Q: A single tryptophan sits in the largely helical binding site of this target, a bacterial Rrf2 family transcriptional regulator.

The target sequence is: MISRTGLHALKALALLSELPEGEYAGAAAIAKEIGAPQNYLGKLLQTLSHVGLVESQKGKGGGFRMAKNAGKTSLYDVIEPIEQVSRWGGCFLGRNKCSSTSPCALHTKWKFTRDTYLNFLKTTTLSEISDKN

The 74-residue minibinder starts as: MSKSAKKFTFELLEEVKKNISKDDFEELEKMINDPKMAEMAFMMILQTAFVKNGISPKQMMNYLLRFDFLLDAD

A model of the two together, with the target as the first chain:
């Protein structure tokens, strides 16, 4: 499943994609809007900046904005640097190995569910989940 | 899973009920009540809503966000 960190990243970037041209949003305003703790969001935005998804600007009127075109940025482009969802194995949570008590039936249902969610991420853009678009 | 997240998951299961077999409905019901399987049940139900009920990408995202919010409720 997409982690809480991944969901917050998608919501933050969708919010930033709605900013008027030339405008930045501060971490406090973003945190309030998406319902995330500010210190947590600050670290998330630094991660997104490091991987090239946001730009930051210091000083008065500064903050964060999208570095890339939201209409050409898939949800996968956002999530993969954070979660490495391409490494999801046969286990539902990806963090735990399958046990001998649940390997076959659950593994098959997870593979189908995982593949559906991966396709959703790869074929959906940030603009498609934005309130403005 | 919190009481609110469980209730939300059962409500979504009812929304897709007409598009799944009786056996699948009963299996999903059992999974929602199993703490080890409840999150998987939600994801399988949401996938069914996306594929068979045709909910939009924005609706899918809203369901994911609401479920995550409700996990900490109660």
């Amino acid at each position: 499943m997409i982690s809480r960190t991944g969901l917050h990243a998608l919501k933050a970037l969708a919010l930033l994609s709605e900013l008027p041209e030339g405008e930045y949003a501060g971490a406090a305003a973003i945190a309030k809007e998406i319902g995330a703790p500010q210190n947590y969001l600050g670290k998330l935005l630094q991660t997104l900046s490091h991987v090239g998804l946001v730009e930051s600007q210091k000083g008065k009127g500064g903050g964060f904005r999208m570095a890339k075109n939201a209409g050409k940025t898939s949800l996968y482009d956002v999530i993969e640097p954070i979660e490495q969802v391409s490494r999801w194995g046969g286990c539902f949570l990806g963090r735990n190995k399958c046990s001998s008590t649940s390997p076959c039936a659950l593994h098959t249902k997870w593979k189908f569910t995982r593949d559906t969610y991966l396709n959703f991420l790869k074929t959906t853009t940030l603009s498609e989940i934005s309130d403005k678009n | 899973m919190s009481k609110s997240a469980k209730k939300f998951t059962f409500e979504l299961l009812e929304e897709v009920k007409k598009n799944i077999s009786k056996d699948d409905f009963e299996e999903l019901e059992k999974m929602i009540n199993d703490p080890k399987m409840a999150e998987m049940a939600f994801m399988m139900i949401l996938q069914t809503a996306f594929v068979k009920n045709g909910i939009s990408p924005k609706q899918m995202m809203n369901y994911l966000l609401r479920f995550d919010f409700l996990l900490d409720a109660d």

How should I read its variants?

A: Each is compared with the parent sequence, the best binder so far. The structures and binding effects, however plausible, are computed rather than measured.

Q: Would you keep or drop M to V at position 40, in binder helix 3?

A: Either way; predicted binding barely shifts, so the parent sequence stays. Methionine touches target F92, L106 and W110, while valine touches L93, apparently an adequate hydrophobic trade.

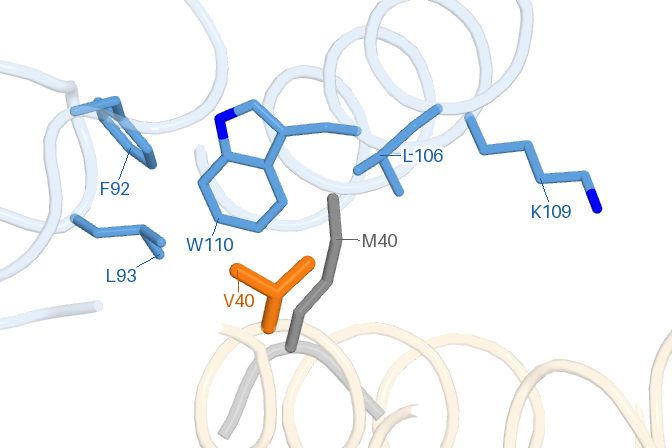
M to V at position 40, with the old side chain gray, the new one orange, and target F92, L93, L106 and W110 blue. Here and below, any dashes link polar atoms that lie close in one sampled model; the text goes by what most predictions agree on, which may be fewer bonds.

Q: Any binding benefit from E to R at position 39, in helix 3?

A: None. It's a predicted liability. Glutamate rests against target M1, and with the charge reversed, the binder's placement becomes uncertain.

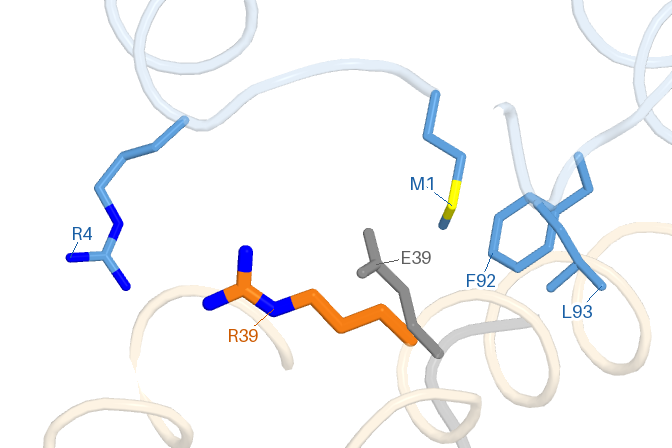
E to R at position 39, with target M1 and R4.

Q: Say whether M in place of helix 3's F at position 50 hurts or helps binding.

A: Neither, as modelled, so F stays. Methionine keeps target F120 and adds T116, while binder M40 loses target L106.

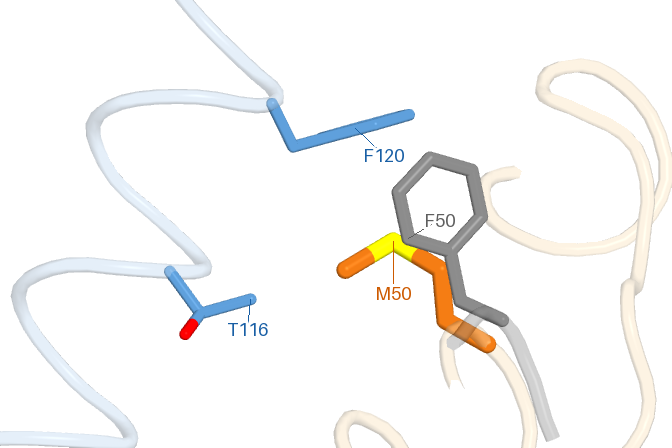
F to M at position 50, with target T116 and F120.

Q: With M to V at position 43, L to F at 46 and D to E at 68, does the binder hold on as well?

A: No, its predicted hold is far weaker, with no reliable placement. In the parent sequence, helix 3's M43 touches target M1, F92 and Y117, L46 has no steady partner, and helix 4's D68 pairs with target R4. No single mutation can be blamed.

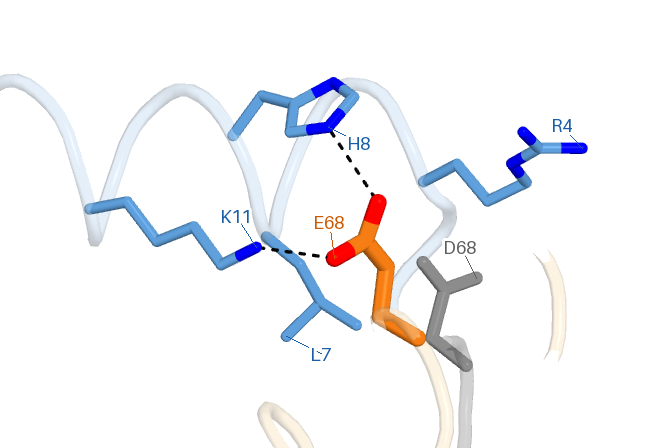
D to E at position 68, with target R4 and L7.

Q: Do L to K at position 46, L to K at 71 and D to R at 72 disrupt association?

A: Yes, severely in the prediction, leaving the binding geometry unclear. Neither leucine has a steady target contact, but helix 4's D72 forms a salt bridge with target R4. Arginine there may repel it, though the mutations aren't separated.

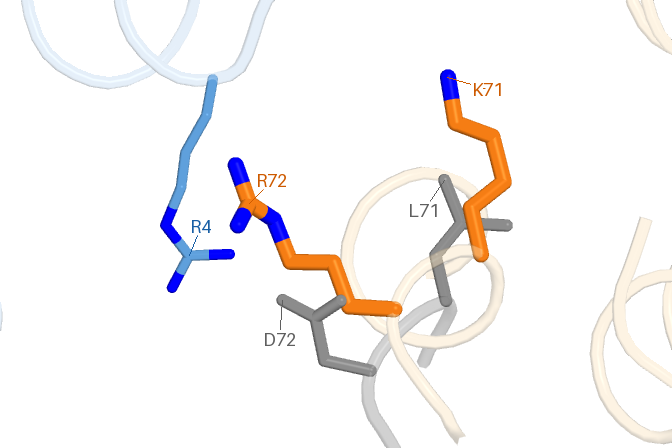
D to R at position 72 and L to K at 71, with target R4.

Q: Keep or drop P to E at position 57, M to R at 60 and F to R at 67?

A: Drop them; predicted binding suffers greatly, and no dependable arrangement emerges. Along helix 4, P57 meets target F120 and T124, M60 meets Y117 and F120, and F67 meets M1. Charges probably suit these largely nonpolar contacts poorly.

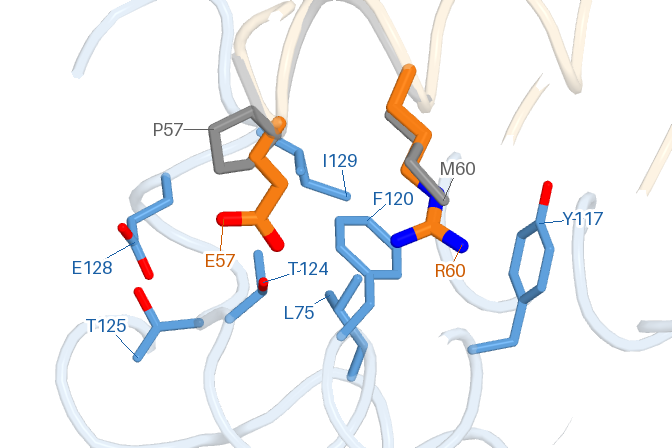
P to E at position 57 and M to R at 60, overlaid on the earlier pose, with target Y117, F120 and T124.

Q: Any benefit from L to A at position 64, F to Y at 67 and D to E at 68?

A: None. They're a large predicted liability, and the new contacts are uncertain. In helix 4, L64 touches target L7 and Y117, F67 touches M1, and D68 engages R4 and L7. Alanine may leave a cavity, but any of the three could contribute.

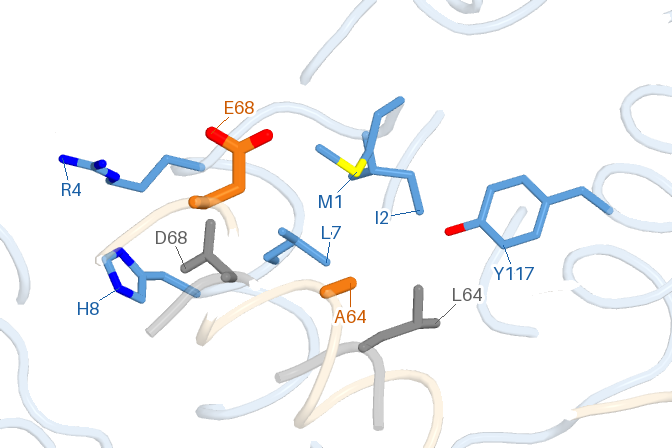
D to E at position 68 and L to A at 64, with target R4, L7 and Y117.

Q: Does E to F at position 39 hurt or help?

A: It hurts predicted binding. Glutamate's contact with target M1 gives way to an unsettled complex. Since arginine also fares worse, the acidic group may matter, though that contact doesn't explain why.

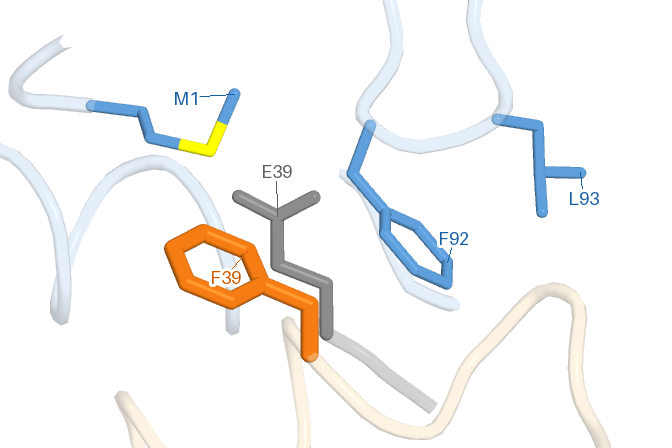
E to F at position 39, with target M1, F92 and L93.

Q: With L to I at position 64, does the variant hold on as well?

A: Yes, about as well in the model; leucine stays. Both touch target L7 and Y117, as suits similarly sized hydrophobic side chains. Binder F42 also picks up target M1.

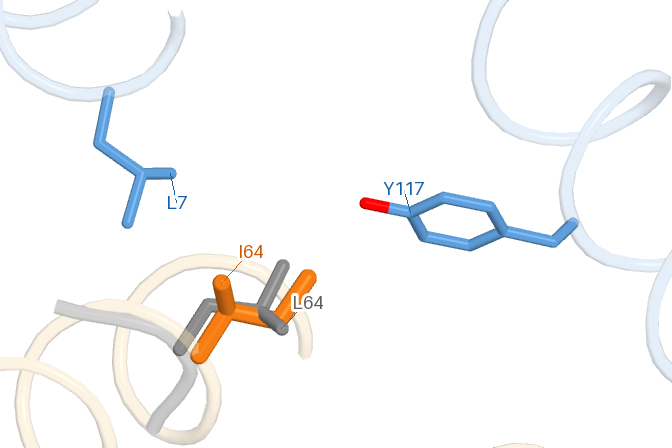
L to I at position 64, with target L7 and Y117.

Q: Does M to T at position 43 disrupt association?

A: Yes, predicted association weakens, and the binder can't be placed reliably. Short, polar threonine probably cannot match methionine's reach across target M1, F92 and Y117.

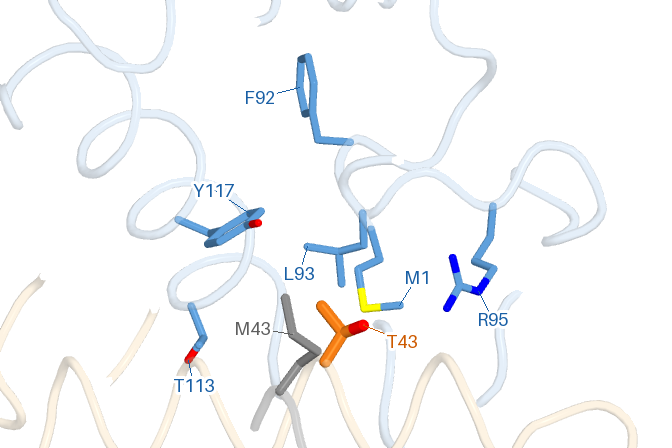
M to T at position 43, with target M1, F92 and Y117.

Q: Would you keep or drop P to N at position 57?

A: Keep it; predicted binding improves, and this becomes the parent sequence. Asparagine retains proline's contacts with target F120 and T124 and adds hydrogen bonds to T124 and E128, plausibly the source of the gain. Elsewhere, binder M37 and M40 gain target L93, while L64 loses target L7.

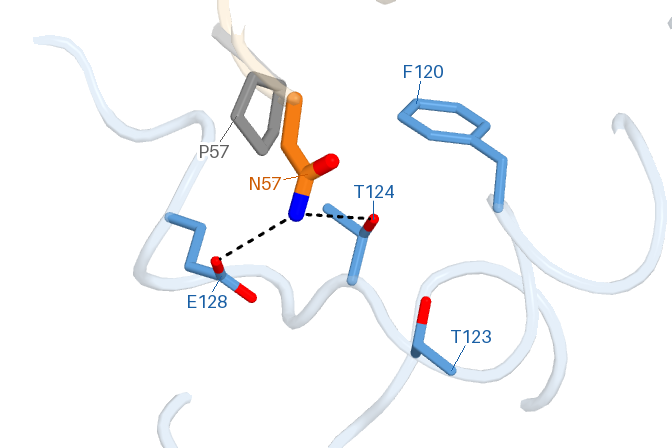
P to N at position 57, with target F120, T124 and E128.

Q: Any benefit from L to W at position 65, in helix 4?

A: Yes, a large predicted benefit, and it carries forward. Leucine touches target L7 and K11. Tryptophan also reaches L10 and I129 and hydrogen-bonds to L7's backbone. Its broad ring, which carries an NH donor, seems to fill this patch better. Binder K58 also gains a salt bridge with target D131.

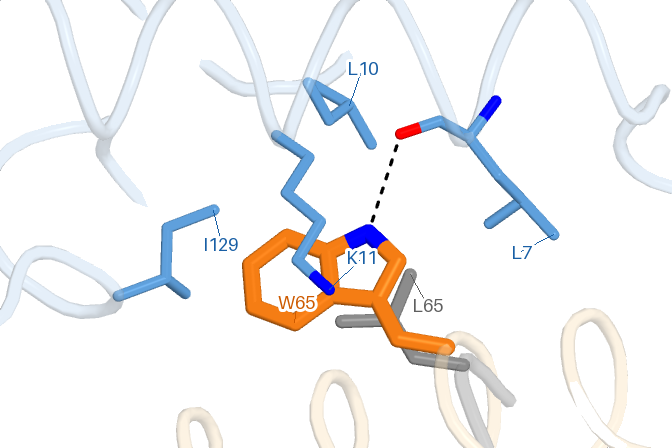
L to W at position 65, with target L7, L10, K11 and I129.

Q: Say whether M to F at position 44, F to Y at 50 and F to D at 69 hurt or help.

A: They help predicted binding, and all join the parent sequence. In helix 3, F44 keeps methionine's contacts with target K109 and T113 and adds L106 and W110, while Y50 retains target T116 and F120. Position 69 in helix 4, previously without a steady partner, forms a salt bridge with target K11. Broader packing and charge pairing may both contribute, but neither is isolated.

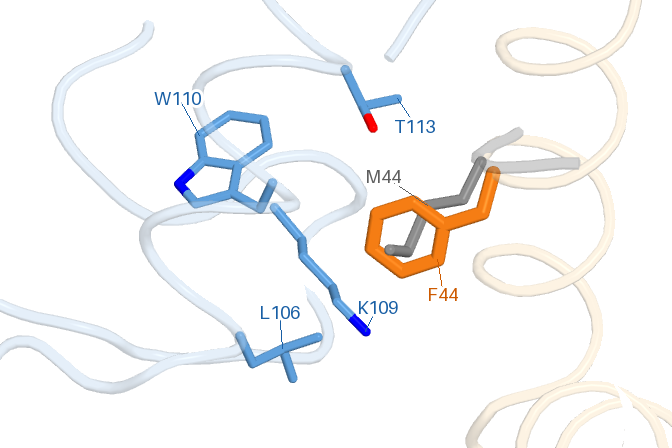
M to F at position 44, with target L106, K109, W110 and T113.

Q: With N to H at position 57, does the binder hold on as well?

A: No, it's predicted to hold less well, so asparagine stays. Histidine likewise touches target F120 and T124 and hydrogen-bonds to T124 and E128. Binder M40 loses target L93 and M61 gains target L75, so the contacts offer no clear explanation.

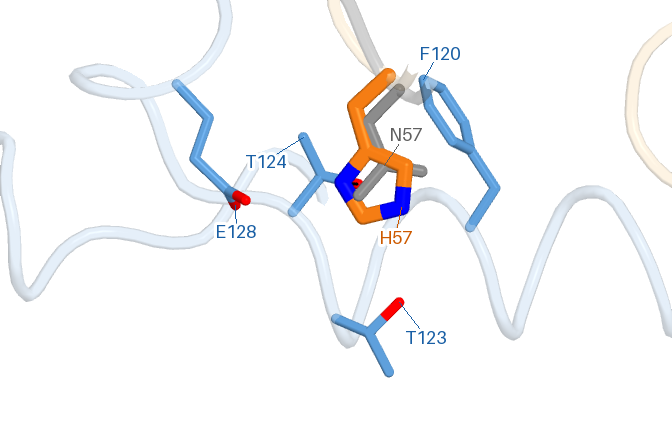
N to H at position 57, with target F120, T124 and E128.

Q: Does K to E at position 36, in a binder loop, disrupt association?

A: No, predicted association is essentially unaffected. Lysine has no steady partner, and glutamate makes a backbone hydrogen bond with target R95 without evident benefit. Lysine stays.

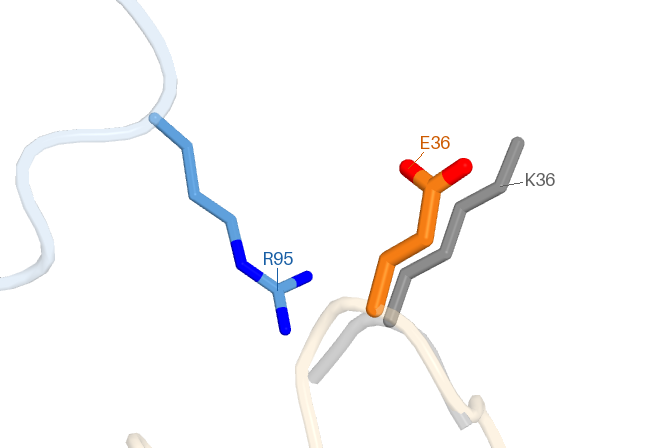
K to E at position 36, with target R95.

Q: Keep or drop M to Y at position 37, in that loop?

A: Either way; computed binding hardly moves, and methionine stays. It only grazes target R95 and L106, and tyrosine finds no lasting contact. Binder F44 loses target L106 at no apparent cost.

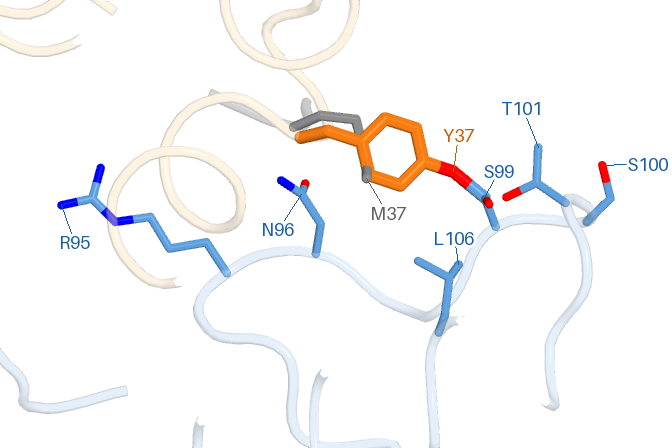
M to Y at position 37, with target R95 and L106.

Q: Any benefit from M to I at position 40?

A: No predicted benefit, no harm, and no change to the parent sequence. Both lean on target L93. As with valine, another hydrophobic residue seems sufficient.

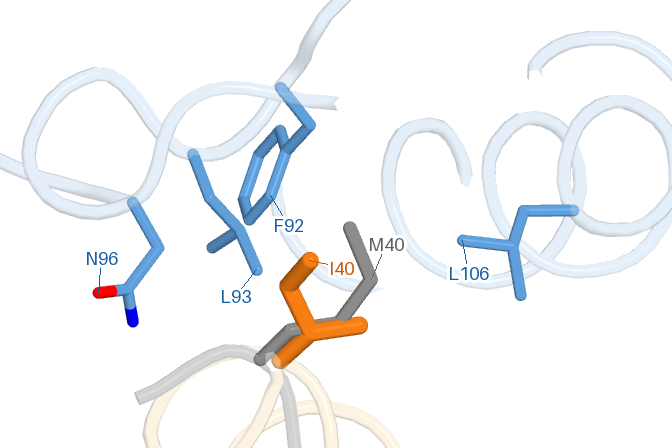
M to I at position 40, with target F92 and L93.

Q: Does M to S at position 37 hurt or help?

A: Neither, in the prediction, so methionine remains. Serine gives up the faint contacts with target R95 and L106, while binder M43 gains target F92. With large and small replacements tolerated, this position probably contributes little.

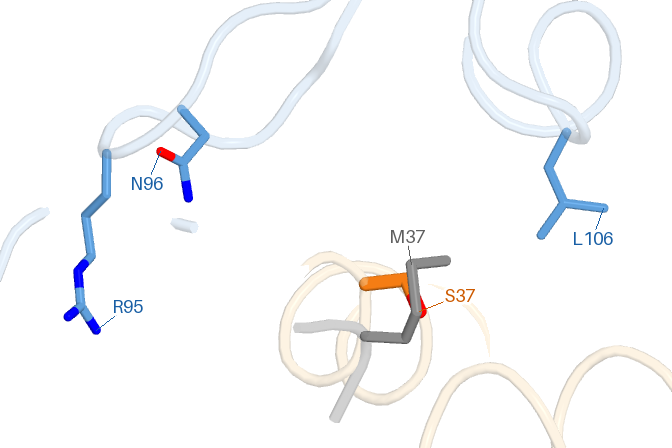
M to S at position 37, with target R95 and L106.

Q: With L to K at position 64, does the variant hold on as well?

A: No, its predicted hold is far weaker. Leucine touches target Y117, whereas lysine touches L7. Binder M43 and W65 lose their backbone hydrogen bonds with target Y117 and L7, and M40 loses target L93. Since isoleucine is tolerated, charge in a hydrophobic spot is the likely problem.

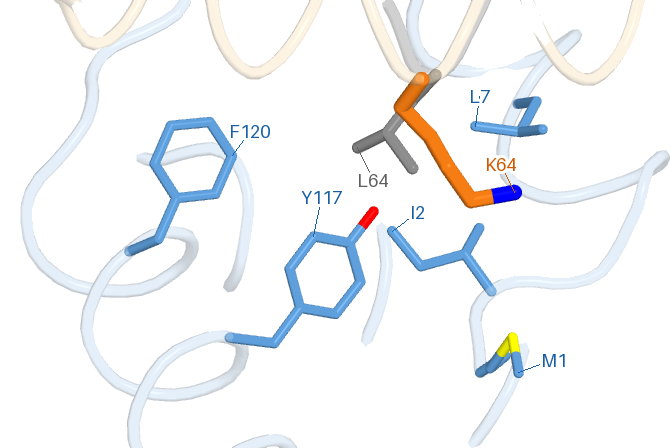
L to K at position 64, with target L7 and Y117.

Q: Which design is best overall?

A: The one with P to N at position 57, L to W at 65, M to F at 44, F to Y at 50 and F to D at 69. Its predicted binding is far better than the starting design's, with a confidently modelled interface.

Its sequence is: MSKSAKKFTFELLEEVKKNISKDDFEELEKMINDPKMAEMAFMFILQTAYVKNGISNKQMMNYLWRFDDLLDAD

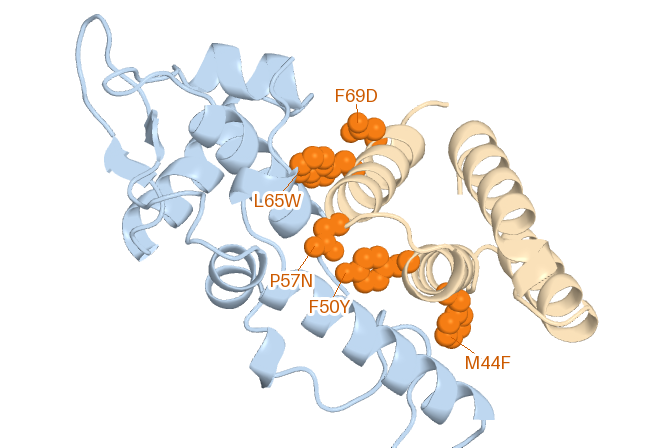
The final complex, with the target pale blue, the binder pale orange and side chains that differ from the start as orange spheres.

Q: What does this target want from a binder?

A: The predictions favor a hydrophobic face on binder helices 3 and 4. That means tryptophan at 65 against target L7, L10 and I129, leucine or isoleucine at 64 and methionine at 43 against target Y117, and, judged only alongside other mutations, phenylalanine at 44 against target W110 and methionine at 60 against target F120.

Around that face, they favor asparagine at 57 for hydrogen bonds to target T124 and E128, and glutamate at 39. Aspartates at 68 and 72 pair with target R4 and one at 69 with target K11, though none is varied alone. Positions 36, 37, 40 and 50 allow some latitude.

They disfavor lysine at 64, threonine at 43, histidine at 57, arginine or phenylalanine at 39, and combinations that put charges on the hydrophobic face or positive residues near target R4.